Redesigning a nanobody against an SCP2 domain

A glutamate on a short stretch of helix was the most distinctive residue of this site, a negative charge lying against two valines of the starting nanobody. The target was an SCP2 domain-containing protein from the Terrabacteria group, and the site joined that helix to a nearby strand. All structures and binding effects described here were computed, and none was measured.

Target sequence: MLGGLIEANVRARPEKERDFEVLVARVGIFVTDIHEGVTLDFKGGRLVVHNGLRQRRTLTIRADAETVMSLSNLKIGLLGLPVYYDSVGRGVAGKLLRGKLKIDGLLPNVITLNMVTRIFSVQ

Starting nanobody (VHH): QVQLVESGGGLVQAGGSLRLACIASGRTSSLSAVAWFRQAPGKEREFVAAISMGVRVEYYGESVKGRFTISRDNAKNTVYLQMNRLKPEDTAVYFCAANKDSDAVTDNPESYEFWGQGTQVTVSS

The two are predicted to dock like this:
């Protein structure tokens, strides 16, 4: 599911291929409404997908399924930064502010989070 | 039309290692993912591991995580399963399977169109 999305995104866009080749991080995603987790273990040019949340995560994203899909639809703007001022981006920002989207490890890993967001987005 | 041939099975003592190979031939450019499944006598077929043939994405079954490693050599049209710290519970016939045309990497055997004949792995105590 998420591994297939990432594979397709990287195949389709050369700029995402660069991000994929350099990204080293263990990203947990916990889908709160179905109580299921996945760990995306980026290893610089390859991805290992684990069911459940594995230990020693760089980032952990906790959100319902709708919010996870919204993250995959964020537009990527100038300088490779996600767009937060359109309707999709404002929705994501609002969920973060209301606590419906929680990101553990955000502040020390802003660059990594940005790179993960670019890879995850279909845009 | 793709043919898959497994090799590398055999008898090994517990704690040992074995490396299986899945060699693909035919129209291999359309392959999207290659997976290993196993079946012990009297049991349902179990997902072991899978790898995508394009952008490298790997998946592992819970019972083999941390012990088995899937890899590929696209130039040789070959996918490998490195099996370390083998246990008697790993005894099974191991099957290679593949899908095509951007089909997803999945643990569902029904998602795979092409299958090898299987290779026996036996782990003794």
């Amino acid at each position: 599911m998420l591994g297939g999305l990432i594979e397709a995104n990287v195949r389709a866009r050369p700029e995402k291929e660069r991000d994929f080749e350099v990204l080293v991080a263990r990203v947990g995603i916990f889908v709160t409404d179905i109580h299921e987790g996945v760990t995306l273990d980026f290893k610089g040019g390859r991805l290992v997908v684990h069911n459940g949340l594995r230990q020693r995560r760089t980032l952990t994203i906790r959100a319902d399924a709708e919010t996870v899909m919204s993250l995959s639809n964020l537009k990527i703007g100038l300088l490779g930064l996600p767009v937060y001022y359109d309707s999709v981006g404002r929705g994501v920002a609002g969920k973060l502010l209301r606590g419906k989207l929680k990101i553990d490890g955000l502040l020390p890993n802003v660059i990594t989070l940005n790179m993960v967001t670019r890879i995850f987005s279909v845009q | 039309q793709v043919q898959l041939v497994e090799s590398g099975g055999g008898l090994v003592q517990a704690g040992g290692s074995l490396r299986l190979a899945c060699i693909a031939s035919g129209r291999t450019s359309s392959l999207s993912a290659v997976a290993w499944f196993r079946q012990a006598p009297g049991k349902e077929r179990e997902f072991v591991a899978a790898i995508s043939m394009g952008v490298r994405v790997e998946y592992y079954g819970e019972s083999v995580k941390g012990r088995f490693t899937i890899s590929r050599d696209n130039a040789k049209n070959t996918v490998y399963l490195q099996m370390n710290r083998l246990k008697p519970e790993d005894t099974a016939v191991y099957f290679c399977a593949a899908n095509k045309d951007s089909d997803a990497v999945t643990d569902n055997p029904e998602s795979y169109e092409f299958w090898g004949q299987g290779t026996q792995v036996t782990v003794s105590s």

Residues are numbered sequentially along each chain, without an antibody numbering scheme. The starting nanobody engaged the target mainly through CDR2. Its V55 lay against target E7, V10, R11 and F20, and its V57 against G3, E7 and L47. The backbones of binder R56 and E58 hydrogen-bonded to the target strand, R56 at L47 and E58 at both L47 and V49. E58 also touched target V48 and formed a salt bridge with target R46, while R56 rested against R46 despite their like charges. Binder Y59 met target V49, and framework Y60 and K65 met target V48 and R54, respectively. Each design was compared with the baseline, the best sequence up to that point.

The first design, Y59F in CDR2, was predicted to be neutral. Without its hydroxyl, the ring still touched target V49 and also reached target N51, while binder S102 gained a hydrogen bond to target R11. The hydroxyl seemed dispensable in this setting, and the starting sequence remained the baseline.

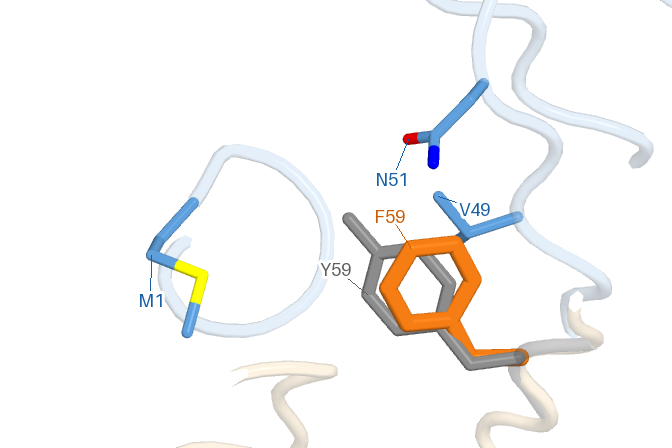
Y59F is shown near target M1, V49 and N51, with the old side chain gray, the new one orange and target residues blue. Dashes in these pictures mark polar contacts in a single prediction; some don't hold up in repeat predictions, and the text doesn't count them.

V55L+R56L+E58Y, all in CDR2, was predicted to destabilize the complex severely. The nanobody could no longer be placed reliably on the target, so its new contacts were unknown. Removing the carboxylate that paired with target R46 or reshaping the side chain beside target V10 and F20 could have been costly, but no single substitution could be blamed.

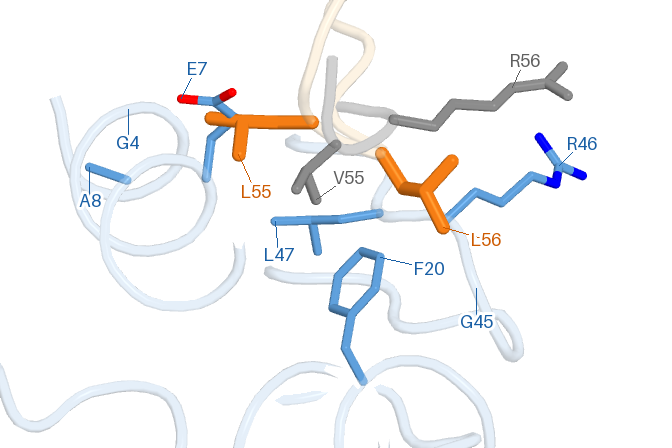
V55L and R56L are laid onto the earlier design's pose, near target E7, F20, R46 and L47.

V57S+E58Y+Y59M was expected to hurt badly, and it too left the binding mode uncertain. It put a polar serine where valine had met target L47, removed the salt bridge to target R46 and replaced the ring on target V49 with a flexible chain. Any of these might have weakened the hold on the strand.

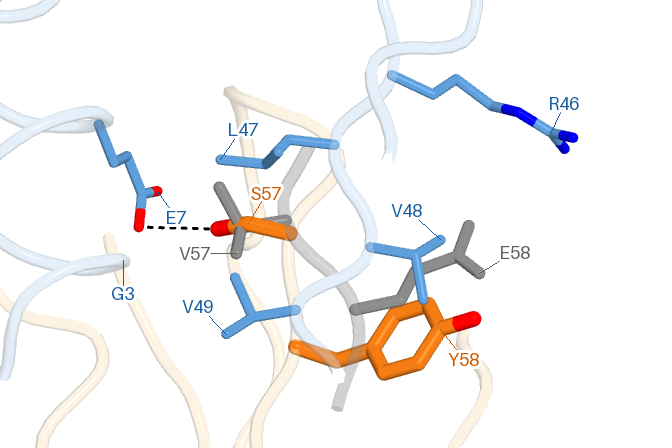
E58Y and V57S appear with target E7, R46, L47, V48 and V49.

On its own, V57W was predicted to be strongly deleterious. Valine had fitted between G3 and E7 of the target helix and L47 of the strand, whereas tryptophan gave no dependable arrangement. The space between helix and strand was probably too small for an indole ring.

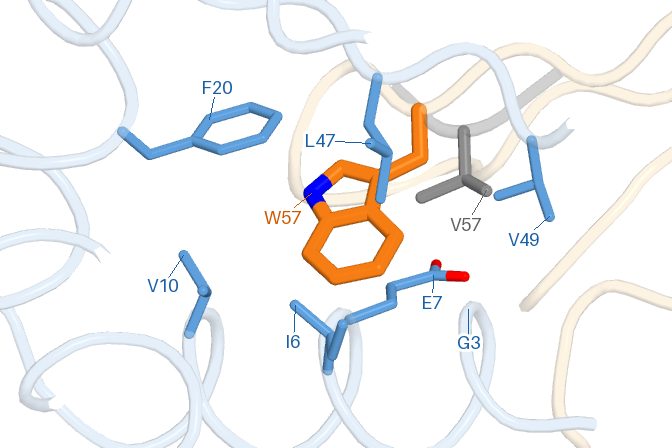
V57W is shown among target G3, I6, E7, V10, L47 and V49.

S52G+G54P+S102V, two substitutions in CDR2 and one in CDR3, was predicted to stabilize the complex. Binder G54 had made no lasting contact, but proline lay against target R11. Binder positions 52 and 102 only grazed target E7 and R11, respectively, both before and after. Binder V57 lost its contact with target G3, and binder K65 stopped resting on target R54. Proline may have supplied surface and stiffened the loop while glycine made room nearby, although this design could not separate their contributions. All three were carried into the new baseline.

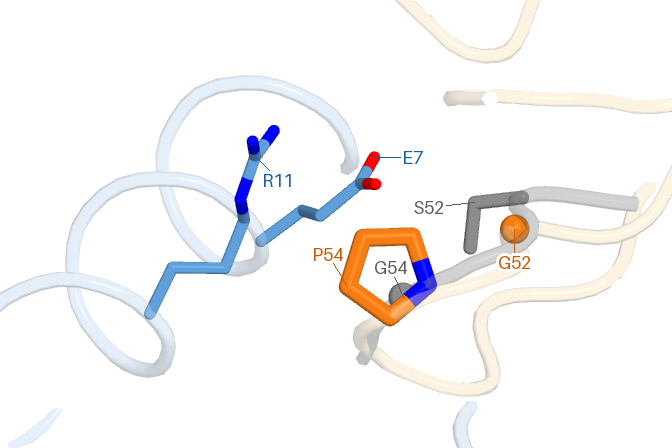
G54P and S52G are shown beside target E7 and R11.

A33H in CDR1 was expected to help. Alanine had no consistent contact with the target, whereas histidine lay against target E7 and hydrogen-bonded to it. Binder Y59 also gained hydrogen bonds to E7 and the backbone of target G4, along with a contact with target G3. A carboxylate covered by a binder gives up some of its water, so supplying it with donors was a plausible source of the gain. H33 joined the baseline.

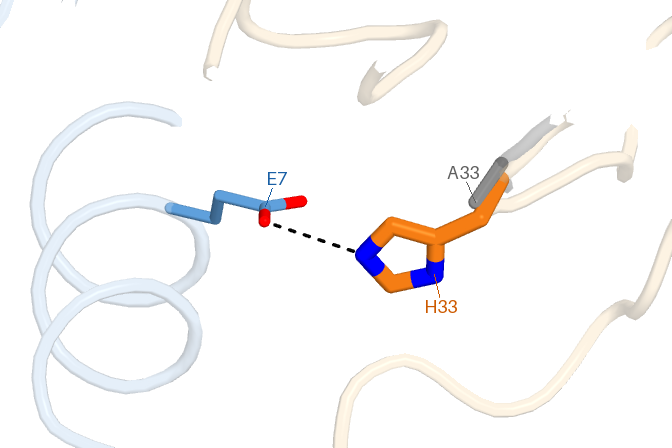
A33H is shown with target E7.

Next door in CDR1, S32A was predicted to make no appreciable difference. Serine and alanine both only brushed target E7, suggesting that the hydroxyl had contributed little. Binder H33 lost its close packing with E7 but kept the hydrogen bond, and the baseline retained serine.

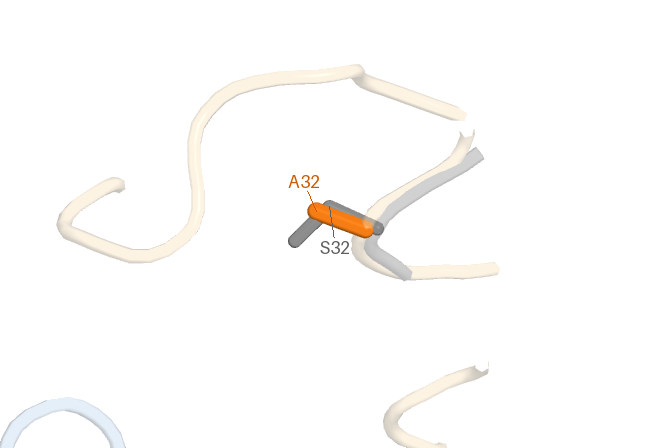
S32A is shown with no target residue close enough to be drawn.

The prediction for V55I was neutral. Isoleucine touched the same target residues as valine, namely E7, V10, R11 and F20. This patch apparently had room for one more carbon on a beta-branched side chain but offered no reward for it, so valine stayed.

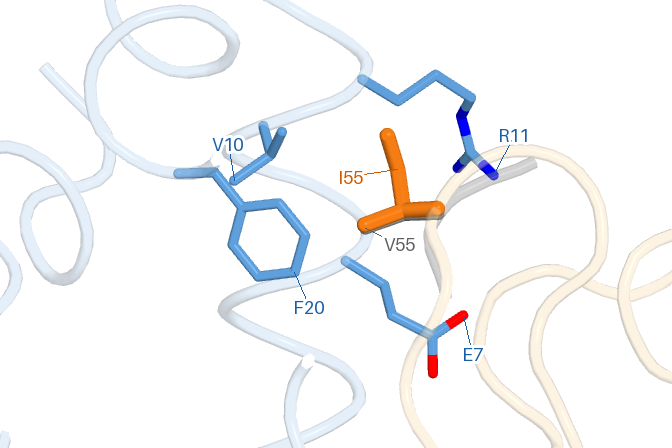
V55I appears with target E7, V10, R11 and F20.

V57K was predicted to destabilize the complex greatly. The contacts of valine with target E7 and L47 gave way to a model with no trustworthy placement. Lysine might look like a partner for E7, but a nearby opposite charge helps only if the geometry allows pairing. As with tryptophan, a likely explanation was that a snug site suited to a small nonpolar residue could not accept a longer one, here with the added cost of burying a charge.

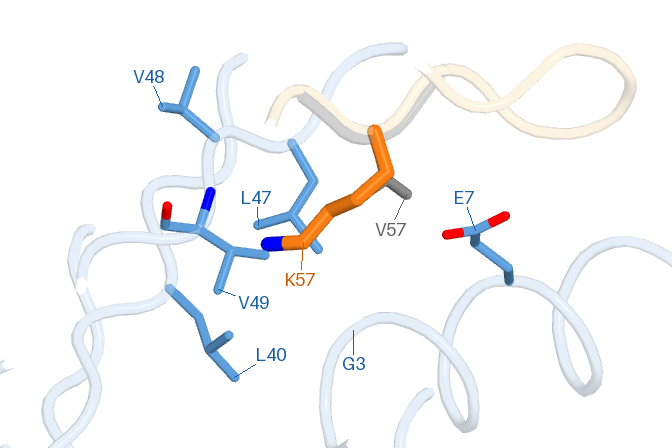
V57K is laid onto the earlier design's pose, among target G3, E7, L40, L47 and V49.

S32N was expected neither to help nor to hurt. Where serine had skimmed target E7, asparagine formed a hydrogen bond with target R11. Such a bond may do little more than replace bonds to water, and the substitution was not kept.

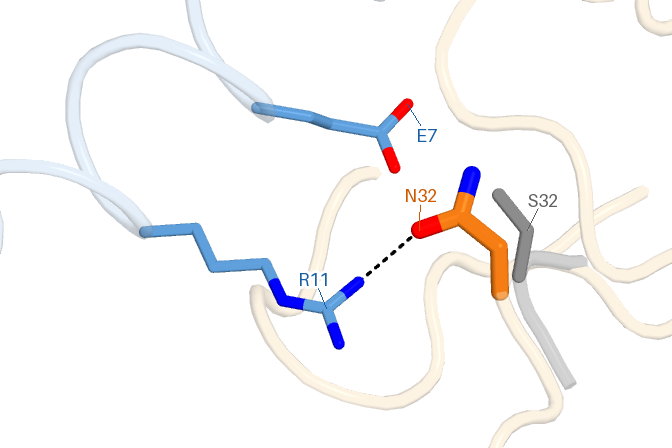
S32N is shown near target E7 and R11.

The CDR2 combination R56T+V57Y+Y59V was predicted to be highly deleterious, and no reliable complex emerged. Tyrosine at binder position 57 may have crowded target E7 and L47, consistent with the other large residues tried there. Valine at 59 also lacked the hydroxyl that had bonded to target G4 and E7, and threonine shortened the side chain beside target R46, so the cause remained unresolved.

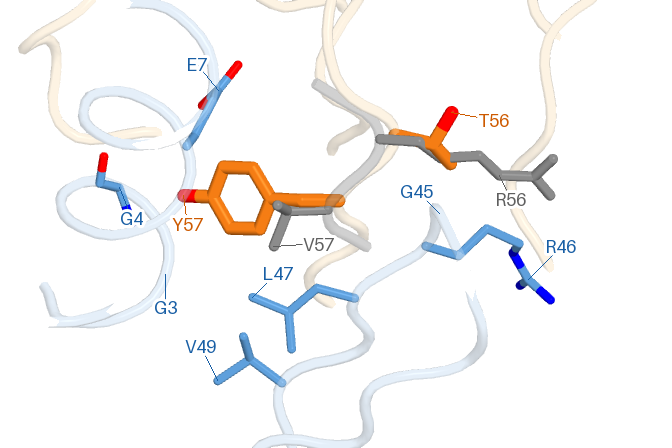
V57Y and R56T appear with target G3, E7, R46, L47 and V49.

G52S, which restored the starting residue, was expected to hurt. Serine pressed against target E7 where glycine had hardly reached it, and binder H33 lost its packing with that glutamate. Even a small side chain seemed to disturb the fit here, or the loop may have needed the backbone freedom of glycine. The lost H33 contact was not a sufficient explanation, since S32A had shed it without penalty. This single substitution supported keeping G52.

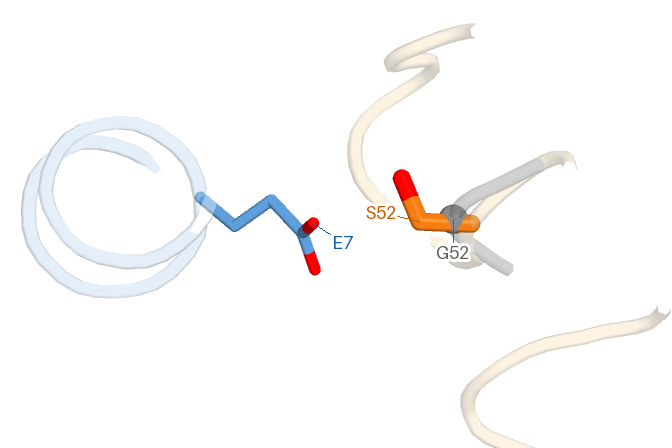
G52S is shown beside target E7.

P54H was predicted to leave the stability of the complex about the same. Histidine kept the contact that proline had made with target R11 and added a hydrogen bond to it. Proline was therefore not uniquely suitable, and another hydrogen bond to R11 had brought no evident benefit. The baseline kept P54.

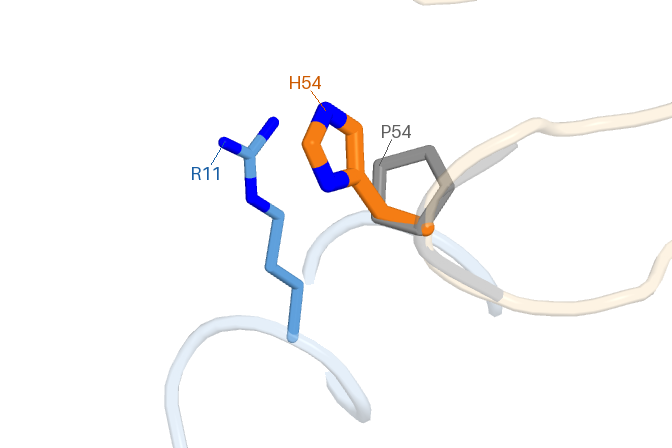
P54H is shown with target R11.

Y59W was predicted to be neutral. Tryptophan preserved the contacts with target G3 and V49 but gave up the hydrogen bonds to target G4 and E7, while binder E58 gained packing against target R46. Aromatic coverage may have mattered more than the hydroxyl, or the added packing may have offset its loss. Tyrosine remained.

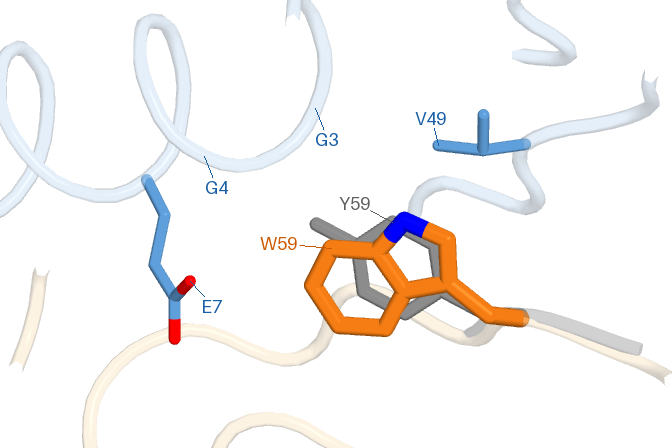
Y59W appears with target G3, G4, E7 and V49.

G52E+V55M+Y59F was expected to hurt severely, and the nanobody's position became uncertain. Glutamate at binder position 52 brought bulk and a like charge toward target E7, where even serine had been unfavorable. Methionine changed the shape presented to target V10 and F20, and phenylalanine removed a donor to E7. The glutamate was a reasonable suspect, but it was not tested alone.

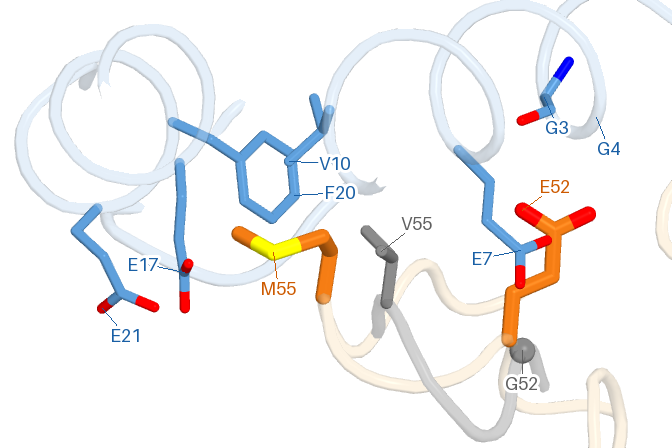
V55M and G52E are shown among target G3, G4, E7, V10 and F20.

In CDR3, D103Y was predicted to be beneficial. Aspartate had made no persistent contact, while tyrosine lay against target G4 and L5. Glycine leaves a helix surface open, and a flat ring can cover it while touching a neighboring leucine. Removing a negative charge from the vicinity of target E7 may also have contributed. Binder V102 now met E7 and binder K65 met target H50, although binder Y59 lost its hydrogen bond to the G4 backbone. Y103 entered the baseline.

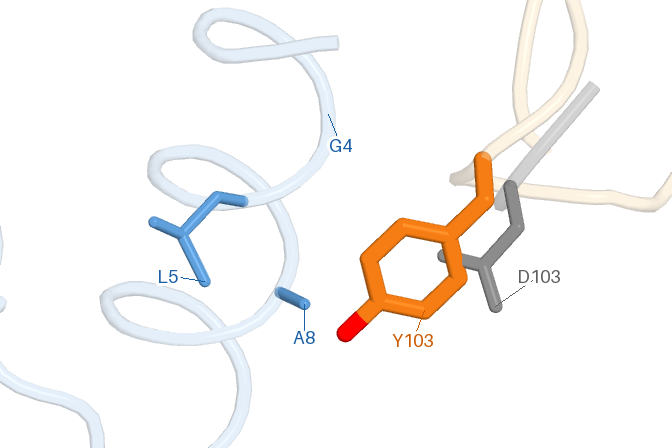
D103Y is shown near target G4, L5 and A8.

S32D+R56Y+Y59F was predicted to destabilize the complex markedly. Several contacts looked attractive: binder D32 gained a salt bridge with target R11, and Y56 removed the like-charge pairing with target R46 while still touching it and keeping the backbone bond to target L47. Against that, F59 touched target G3 and V49 but could not hydrogen-bond to E7, and binder K65 lost both its packing and its hydrogen bond with target H50. These changes did not clearly explain so large a penalty.

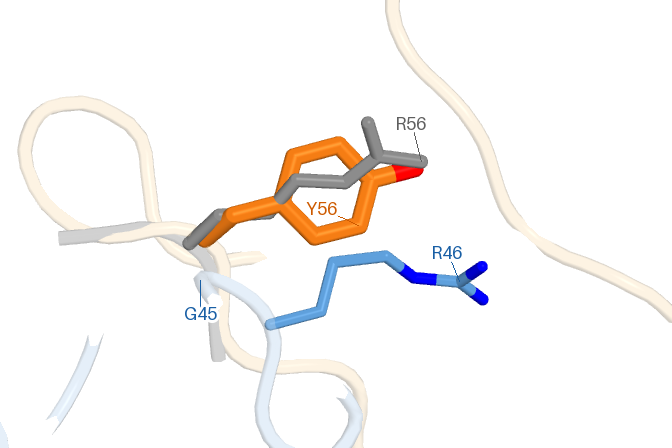
R56Y is shown beside target G45 and R46.

S32N+V55I+E58D was predicted to be strongly deleterious. Binder N32 again bonded to target R11, and I55 kept the contacts of valine. D58 preserved the salt bridge with target R46 and the backbone bonds but no longer touched target V48. Binder K65 lost its hold on target H50, while binder Y59 regained its bond to target G4. Because S32N and V55I had each been neutral on an earlier baseline, suspicion fell on the shorter side chain at 58, though an effect of the combination could not be excluded.

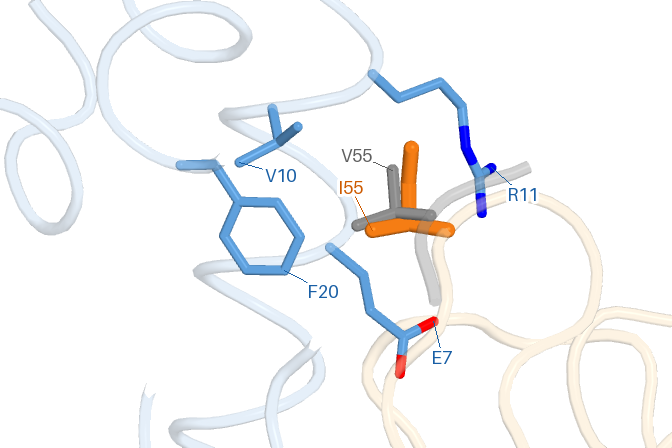
V55I is shown among target E7, V10, R11 and F20.

The best design overall was A33H+S52G+G54P+S102V+D103Y. It was predicted to form a far more stable complex than the starting nanobody, with a confidently modelled interface.

Final sequence: QVQLVESGGGLVQAGGSLRLACIASGRTSSLSHVAWFRQAPGKEREFVAAIGMPVRVEYYGESVKGRFTISRDNAKNTVYLQMNRLKPEDTAVYFCAANKDVYAVTDNPESYEFWGQGTQVTVSS

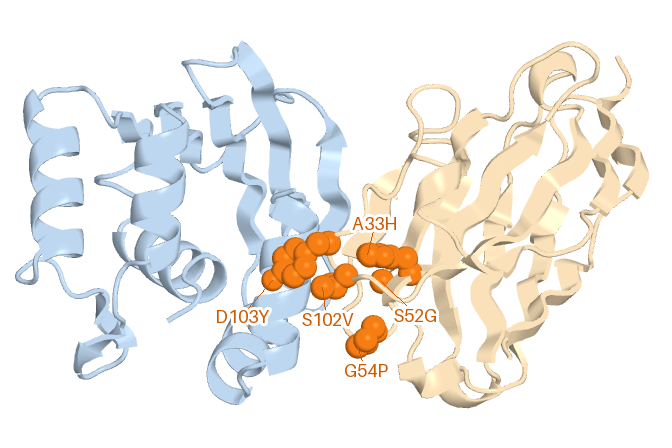
The whole final complex is shown with the target pale blue, the binder pale orange and the side chains that differ from the start as orange spheres.

The predictions favored a binder whose CDR2 backbone paired with target L47 and V49 while compact nonpolar side chains met the helix: valine or isoleucine at binder position 55, and valine at 57. The best design retained R56 and E58, the latter reaching both target R46 and V48. Every design that replaced either fared much worse, although always with other substitutions present. Binder position 59 accepted different aromatic rings, and framework Y60, E62 and K65 extended the interface to target V48, R54 and H50, respectively.

Along the target helix, the predictions favored a histidine at binder position 33 to hydrogen-bond with E7, glycine at 52, and a tyrosine at 103 over G4 and L5. Proline or histidine at 54 served against target R11, while V102 touched E7 without its contribution being isolated. The predictions argued against large or charged residues at 57, a side chain at 52, and multiple substitutions that altered the stretch from 56 to 58, and they showed no gain from extra hydrogen bonds to target R11.